# Designing a minibinder against a histidine kinase dimerisation domain

The target is the dimerisation and phosphoacceptor domain of a bacterial signal transduction histidine kinase. Its site runs along two helices, where a strip of hydrophobic side chains is bordered by polar and charged ones. The binder has 76 residues, forming two helices joined by a loop.

Target sequence: MQDEITHPVGQVRTLLHQLNNDLSLIMGHLDLALHSAGGNEKLLKRLEASRAATQRMAEHVRESQKAIKREC

Starting binder: MSEEERRIYAILRNLEAIKRDLRKNLGRIYTAIVTLPLSEEVEAQLIEIAFQIEDALEDIDDAERILEEILEELRA

Predicted structure:
């Protein structure tokens, strides 16, 4: 009976991995856009803000991965 | 509150924080596309970022739904 709760927990682990991959792709595209932005100050400001937020999101994903991984 | 409930609430808090930041990033990205003179290469990257953000929001909604179902079962 406890295995039913573990199965949904496993689905959440998979979704957290997918979210981590999504954030990595977002970071990659942001880095490429920053490299190509040239001297466009408004674009750079927006992209740097987006990059900072994506880093915070990745920290939250890592925290959630630790929380769902620890069983004891 | 049980250990399982505490873990689930912590994950839900983090997912909500991520969702708020994704929505802010989506707004920044759309605003840049609409208001700035972008090269085709940069615009393509921003459009791809927007697609990835939308996918991430769907994954978060799915995870939250499952976690809320687990909470309902624990509280029953």
């Amino acid at each position: 009976m406890q295995d039913e709760i573990t199965h949904p927990v496993g689905q959440v682990r998979t979704l957290l991995h997918q979210l981590n991959n999504d954030l990595s792709l977002i970071m990659g595209h942001l880095d490429l856009a920053l490299h190509s932005a040239g001297g466009n100050e408004k674009l750079l400001k927006r992209l740097e803000a987006s990059r900072a937020a994506t880093q915070r999101m990745a920290e939250h994903v890592r925290e959630s991965q630790k929380a769902i991984k620890r069983e004891c | 509150m049980s250990e399982e409930e505490r873990r689930i609430y912590a994950i839900l808090r983090n997912l909500e924080a991520i969702k708020r930041d994704l929505r802010k990033n989506l707004g920044r990205i759309y605003t840049a596309i609409v208001t700035l003179p972008l090269s085709e290469e940069v615009e393509a990257q921003l459009i791809e970022i927007a697609f990835q953000i939308e996918d991430a929001l769907e994954d978060i909604d799915d995870a939250e739904r499952i976690l809320e179902e687990i909470l309902e079962e624990l509280r029953a």

All structures and outcomes here are computational predictions, and none has been confirmed by experiment. Each round makes substitutions in the best design so far and is judged against it.

## The binder's loop and first helix

Round 1 makes L36D, which is predicted to improve binding. The binder's loop leucine rested against the target's K42 and L43, whereas aspartate forms a salt bridge with target R46. Binder Q45 also gains contact with target A33. A small polar residue probably suits this charged neighbourhood better than leucine does. D36 is carried forward.

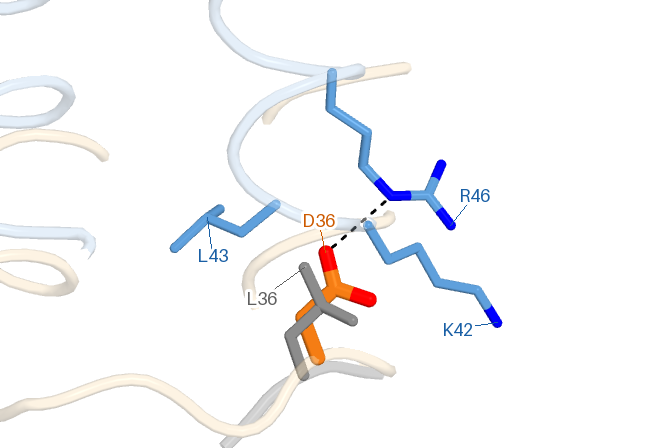
L36D near target K42, L43 and R46, with the old side chain in gray, the new one in orange and target residues in blue. Only one of the repeated predictions is pictured each time, with dashes for its possible hydrogen bonds; some don't hold up in repeat predictions, and the text doesn't count them.

In round 2, I11Y is predicted to impair binding. The isoleucine sits in the first helix against the target's S64, A67 and I68. With tyrosine, the complex cannot be placed reliably, so any explanation is tentative: the ring may be too bulky for this spot. I11 stays.

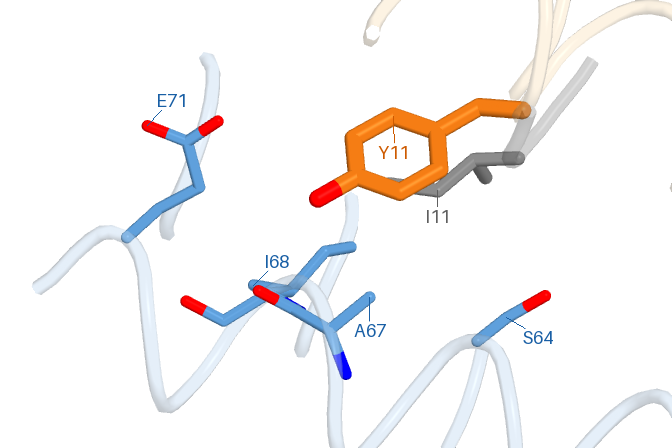
I11Y beside target S64, A67, I68 and E71.

Round 3 combines I18E/T35D/E41S and is predicted to be harmful. Binder I18 lay against target M57, H60 and V61, T35 grazed target R46, and E41 hydrogen-bonded to target S36. Again no dependable arrangement emerges. Burying a charge at position 18 is a plausible cause, but the substitutions cannot be separated. All are dropped.

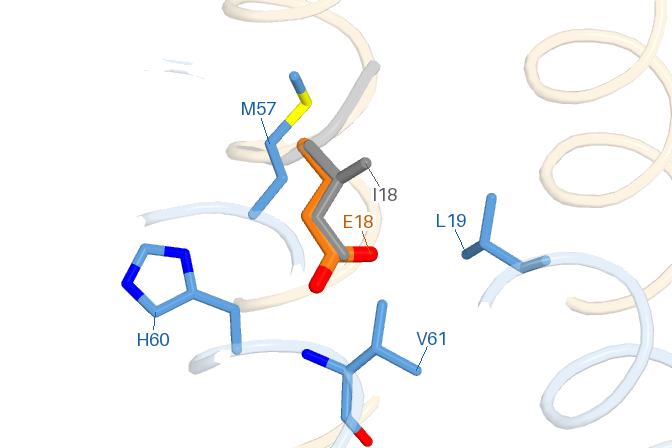
I18E among target L19, M57, H60 and V61.

## Facing the target's D22

D55T/D59R, in round 4, is predicted to boost binding greatly. In the second helix, binder D59 held a negative charge close to the target's D22. Arginine replaces that repulsion with a salt bridge and also hydrogen-bonds to target Q18. Position 55 only brushes D22 before and after. The charge reversal is the likelier explanation, although removing the acid at 55 may contribute. Both substitutions are kept.

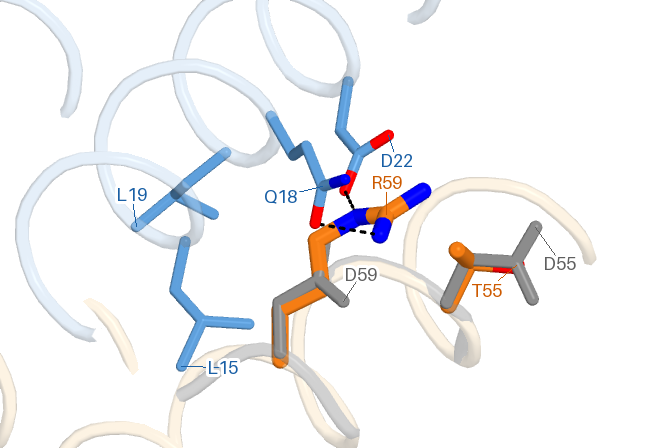
D59R and D55T opposite target L15, Q18, L19 and D22.

Round 5 tries T55N, which is predicted to leave binding about the same. Asparagine, like threonine, scarcely reaches target D22, so the choice between these neutral side chains seems to matter little. T55 remains.

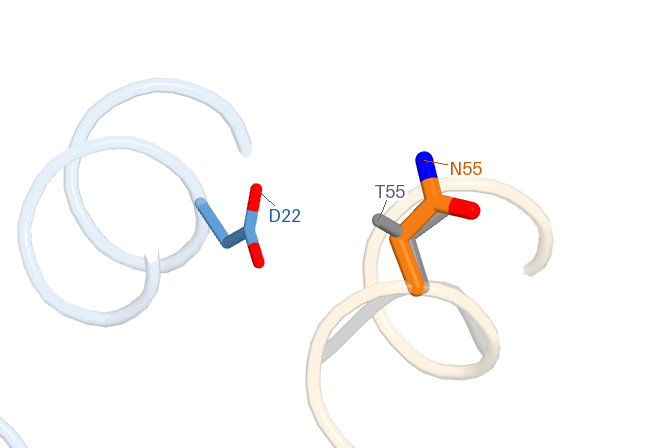
T55N near target D22.

## The ends of the interface

In round 6, D36N is predicted to be harmless, though no real gain. The salt bridge to target R46 gives way to a hydrogen bond with target N40, while binder T31 now touches R46. This suggests that round 1's benefit came from replacing leucine with a small polar residue, and does not require the charge. D36 is retained.

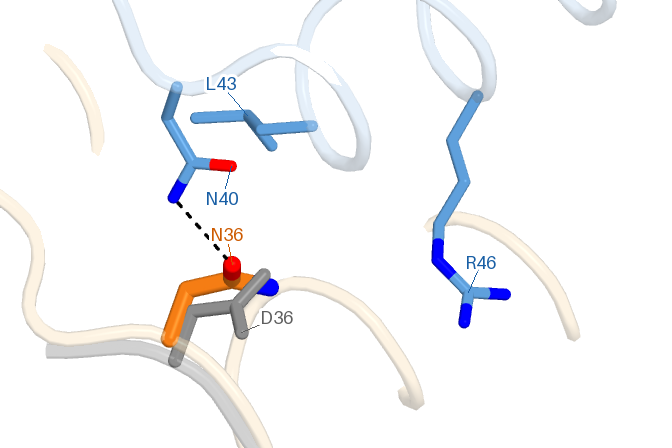
D36N near target N40, L43 and R46.

Round 7 introduces E4I/E41K and is predicted to diminish binding. Binder position 4 leaves a like-charge encounter with target E71 and touches C72 instead. Near the loop, K41 loses the hydrogen bond that glutamate made to target S36, and binder Q45 loses its own to target H29. Those losses may outweigh any relief at position 4. Neither substitution is adopted.

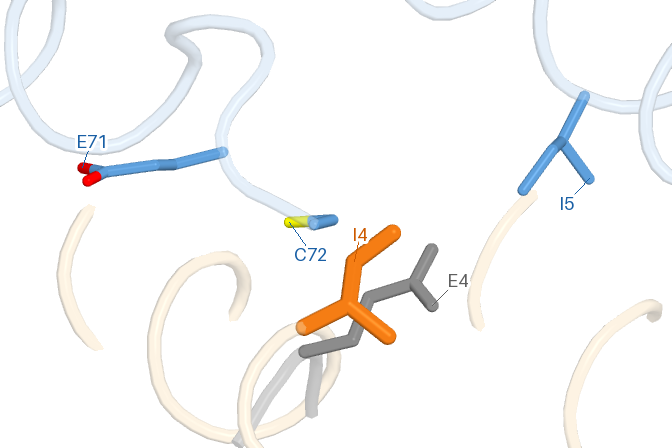
E4I near target I5, E71 and C72.

## The middle of the interface and its borders

L22F/I49W, in round 8, is predicted to impair binding severely. Binder L22 touched target M57, and phenylalanine also reaches L23 and I26. Binder I49 lay on target H29 and L30, whereas tryptophan spreads across I26, L30, L47 and S50. Meanwhile, binder N25 loses hydrogen bonds to target T54 and the S50 backbone. More contact need not mean a better fit: the rings may crowd the helices. Both are discarded.

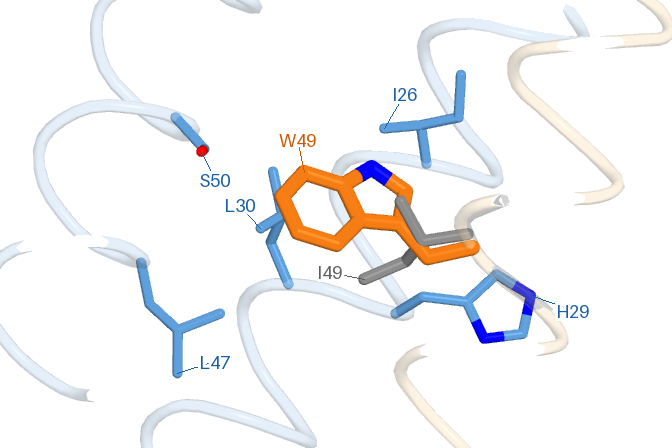
I49W among target I26, H29, L30, L47 and S50.

Round 9 makes E4K/I49Q/I66V, which is predicted to be very harmful. The binder adopts a different position on the target. Its residue 49 moves from target H29 and L30 to A33, A37 and L47, and residue 66 moves from P8, Q11 and V12 to L15, Q18 and L19. K4 only skims target I68. Weakened hydrophobic anchors might allow this slide, but no single substitution can be blamed. None is kept.

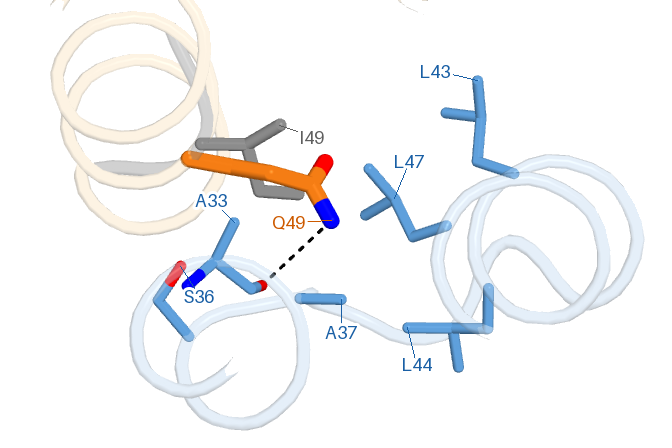
I49Q near target A33, S36, A37, L43 and L47, with the old binder laid onto the new pose.

For R59K, in round 10, binding is predicted to be essentially unchanged. Lysine keeps the salt bridge to target D22 and lies along L15 and Q18, without arginine's hydrogen bond to Q18. A long, positive side chain therefore appears to be what counts. R59 stays.

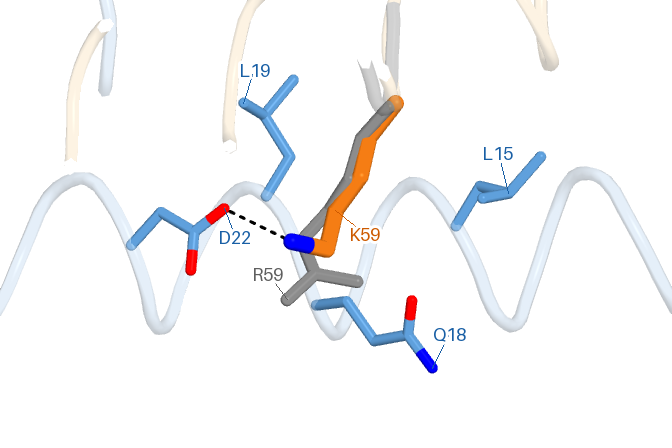
R59K facing target L15, Q18, L19 and D22.

Round 11 tests N25A, and it is predicted to diminish binding sharply. From the first helix, the asparagine hydrogen-bonded to the target's T54 and to both the side chain and backbone of S50. Alanine has no polar group to offer and hardly reaches S50. This lone substitution points to an important polar anchor amid the hydrophobic contacts, and N25 is preserved.

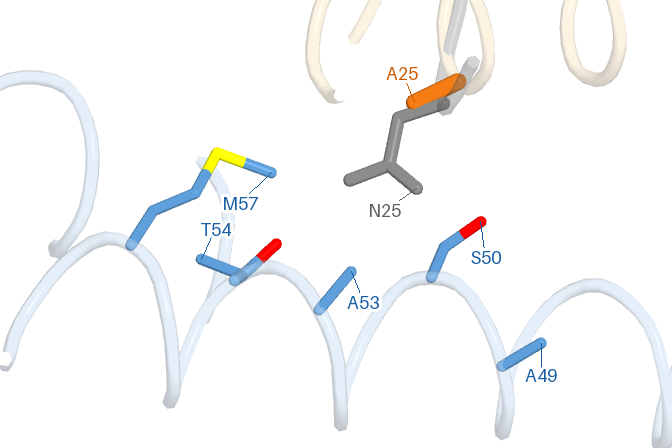
N25A opposite target A49, S50, A53, T54 and M57.

In round 12, A32D is predicted to make little difference to binding. The binder's alanine only grazed target L43 and R46, and aspartate adds a salt bridge to R46. However, binder I18 loses contact with target V61, and N25 loses its bonds to target T54 and the S50 backbone. Gains and losses may cancel, or an exposed salt bridge may be worth little here. A32 remains.

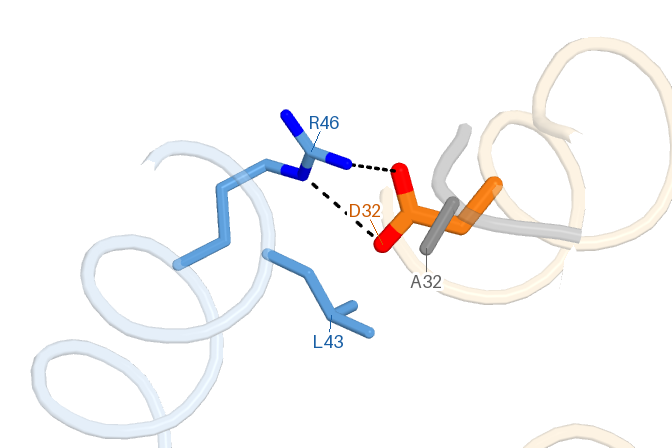
A32D beside target L43 and R46.

Round 13 pairs T35S/I49R and is predicted to impair binding strongly. Serine gives up threonine's faint contact with target R46. Arginine lies against target I26 and L30, placing a charge on a hydrophobic surface, which is the more plausible cause. The binder's I18 and N25 lose the same contacts as in round 12. The pair is dropped.

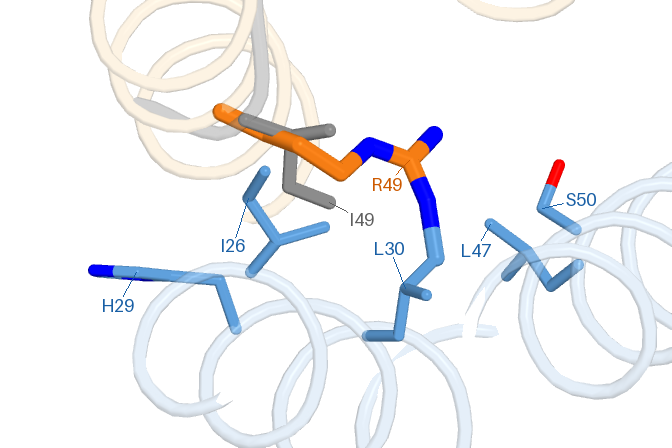
I49R among target I26, H29, L30, L47 and S50.

## Around the target's I26 and M57

Round 14 brings L46E/I49M/Q52L, which is predicted to be helpful. Binder L46 had little contact with target A33 and L47, while glutamate forms a salt bridge with target R46. Methionine keeps position 49 on target H29 and L30 and extends to I26. Leucine at 52 covers target L25 and I26 as glutamine did, with better-matched hydrophobic chemistry. Each could contribute, and all are carried forward. The gain comes despite binder N25 losing its bonds to target T54 and the S50 backbone, so its remaining grip on S50 may be enough.

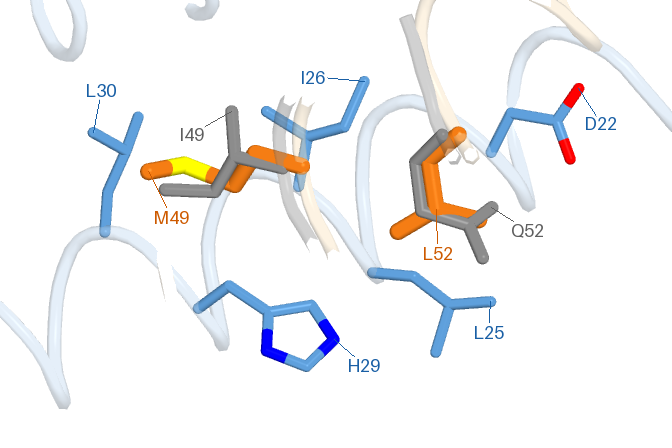
I49M and Q52L against target D22, L25, I26, H29 and L30.

L22Y/A32R, in round 15, is predicted to diminish binding greatly. Tyrosine touches target L23 as well as M57, and arginine lies against the similarly charged target R46. Farther along the first helix, binder N14 loses its hydrogen bond and packing with target H60. Either ring bulk or charge repulsion could be responsible. Both substitutions are set aside.

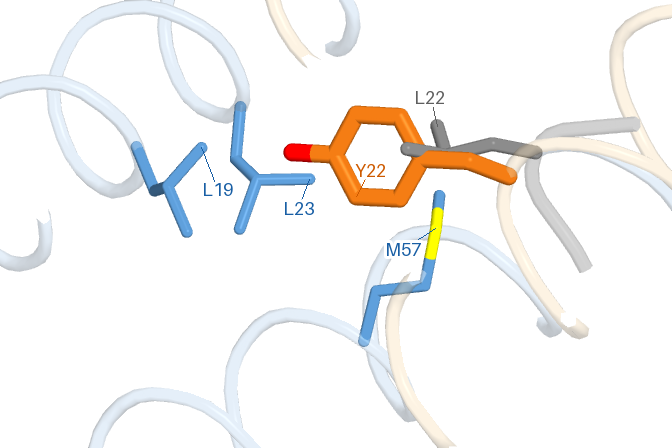
L22Y near target L19, L23 and M57.

Round 16 makes the reversion M49I, which is predicted to impair binding. Isoleucine still meets target H29 and L30 but no longer reaches I26. This isolates a contribution from methionine, whose long, flexible chain probably fits the patch better than a branched one. M49 stays.

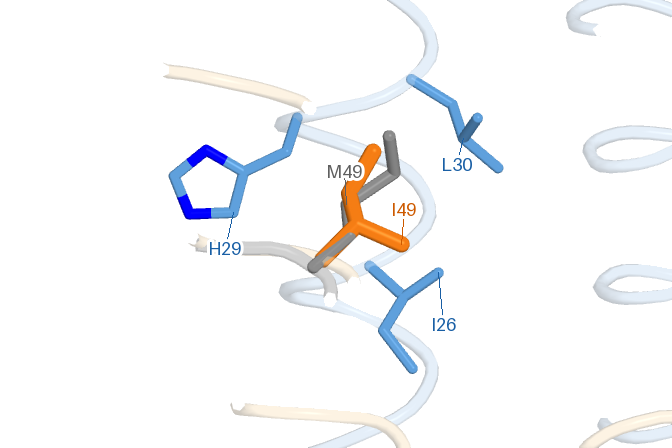
M49I against target I26, H29 and L30.

## Along the binder's first helix

In round 17, E4A/L26K/T31A is predicted to be very harmful. None of the original residues has a steady contact with the target, and among the replacements only A31 grazes target R46. Binder N25 even regains its lost hydrogen bonds. The contacts do not explain this result, although an effect on the binder's own fold is conceivable. None is adopted.

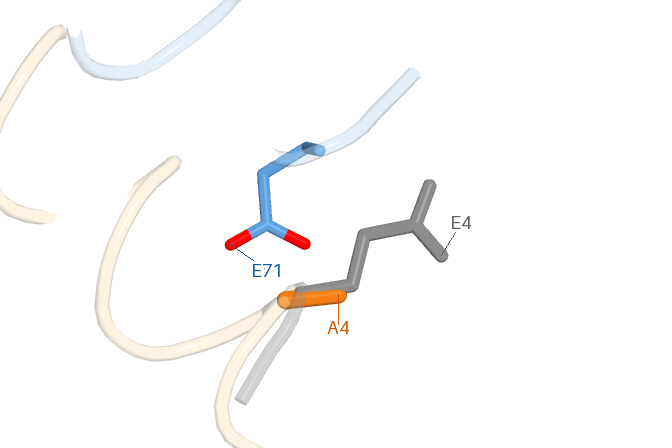
E4A near target E71.

Round 18 tries L22I/I60M, and binding is predicted to suffer badly. Binder L22 rested on target M57, and I60, in the second helix, on target L19. The variant yields no trustworthy binding arrangement, so its contacts cannot be read. Both substitutions remain hydrophobic, which suggests that shape matters at one or both positions. They are discarded.

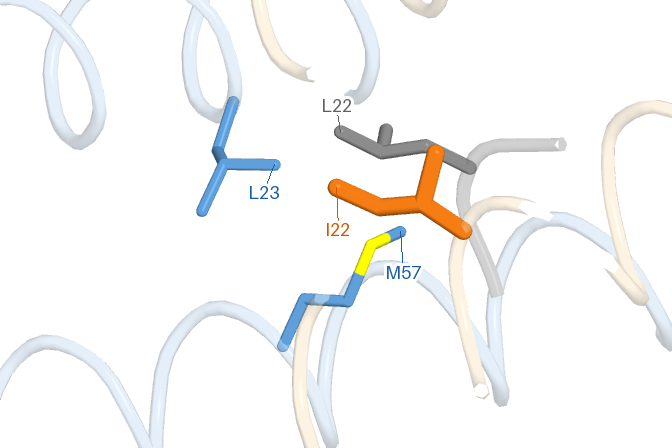
L22I near target L23 and M57.

## What this target wants from a binder

The best design overall comes from round 14 and carries L36D/L46E/I49M/Q52L/D55T/D59R. It is predicted to bind far better than the starting design, and its interface is modelled with confidence.

Final binder: MSEEERRIYAILRNLEAIKRDLRKNLGRIYTAIVTDPLSEEVEAQEIEMAFLIETALERIDDAERILEEILEELRA

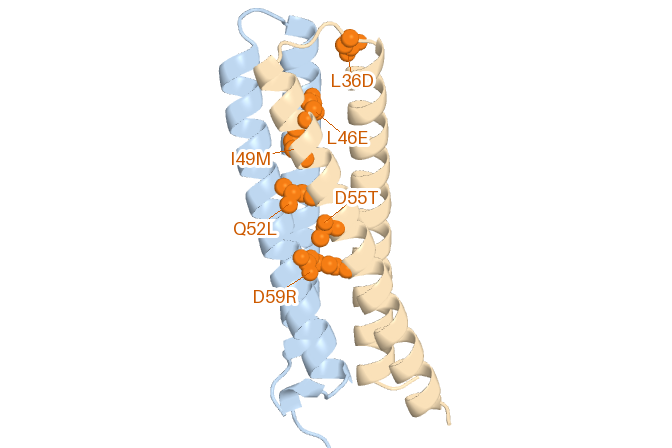
The whole final complex, with the target in pale blue, the binder in pale orange and side chains that differ from the start as orange spheres.

The predictions favor aliphatic side chains along the target's hydrophobic strip. Binder I11 covers target A67 and I68, I18 and L22 meet M57, I60 meets L19, and I66, L67 and I70 cover the patch around P8 and V12. At binder position 49, methionine is favored for spanning target I26, H29 and L30, with L52 alongside.

Among polar contacts, the predictions favor asparagine at binder position 25, bonded to target S50, and arginine or lysine at 59, facing target D22. Loop position 36 does well with aspartate or asparagine, and 55 accepts threonine or asparagine. Binder E46 pairs with target R46, though its separate value is untested.

The predictions disfavor tyrosine at binder position 11, alanine at 25 and, most likely, an acid facing target D22. With less certainty, because the substitutions came in combinations, they also argue against a charge at 18, replacing L22, and placing an aromatic, polar or charged side chain at 49.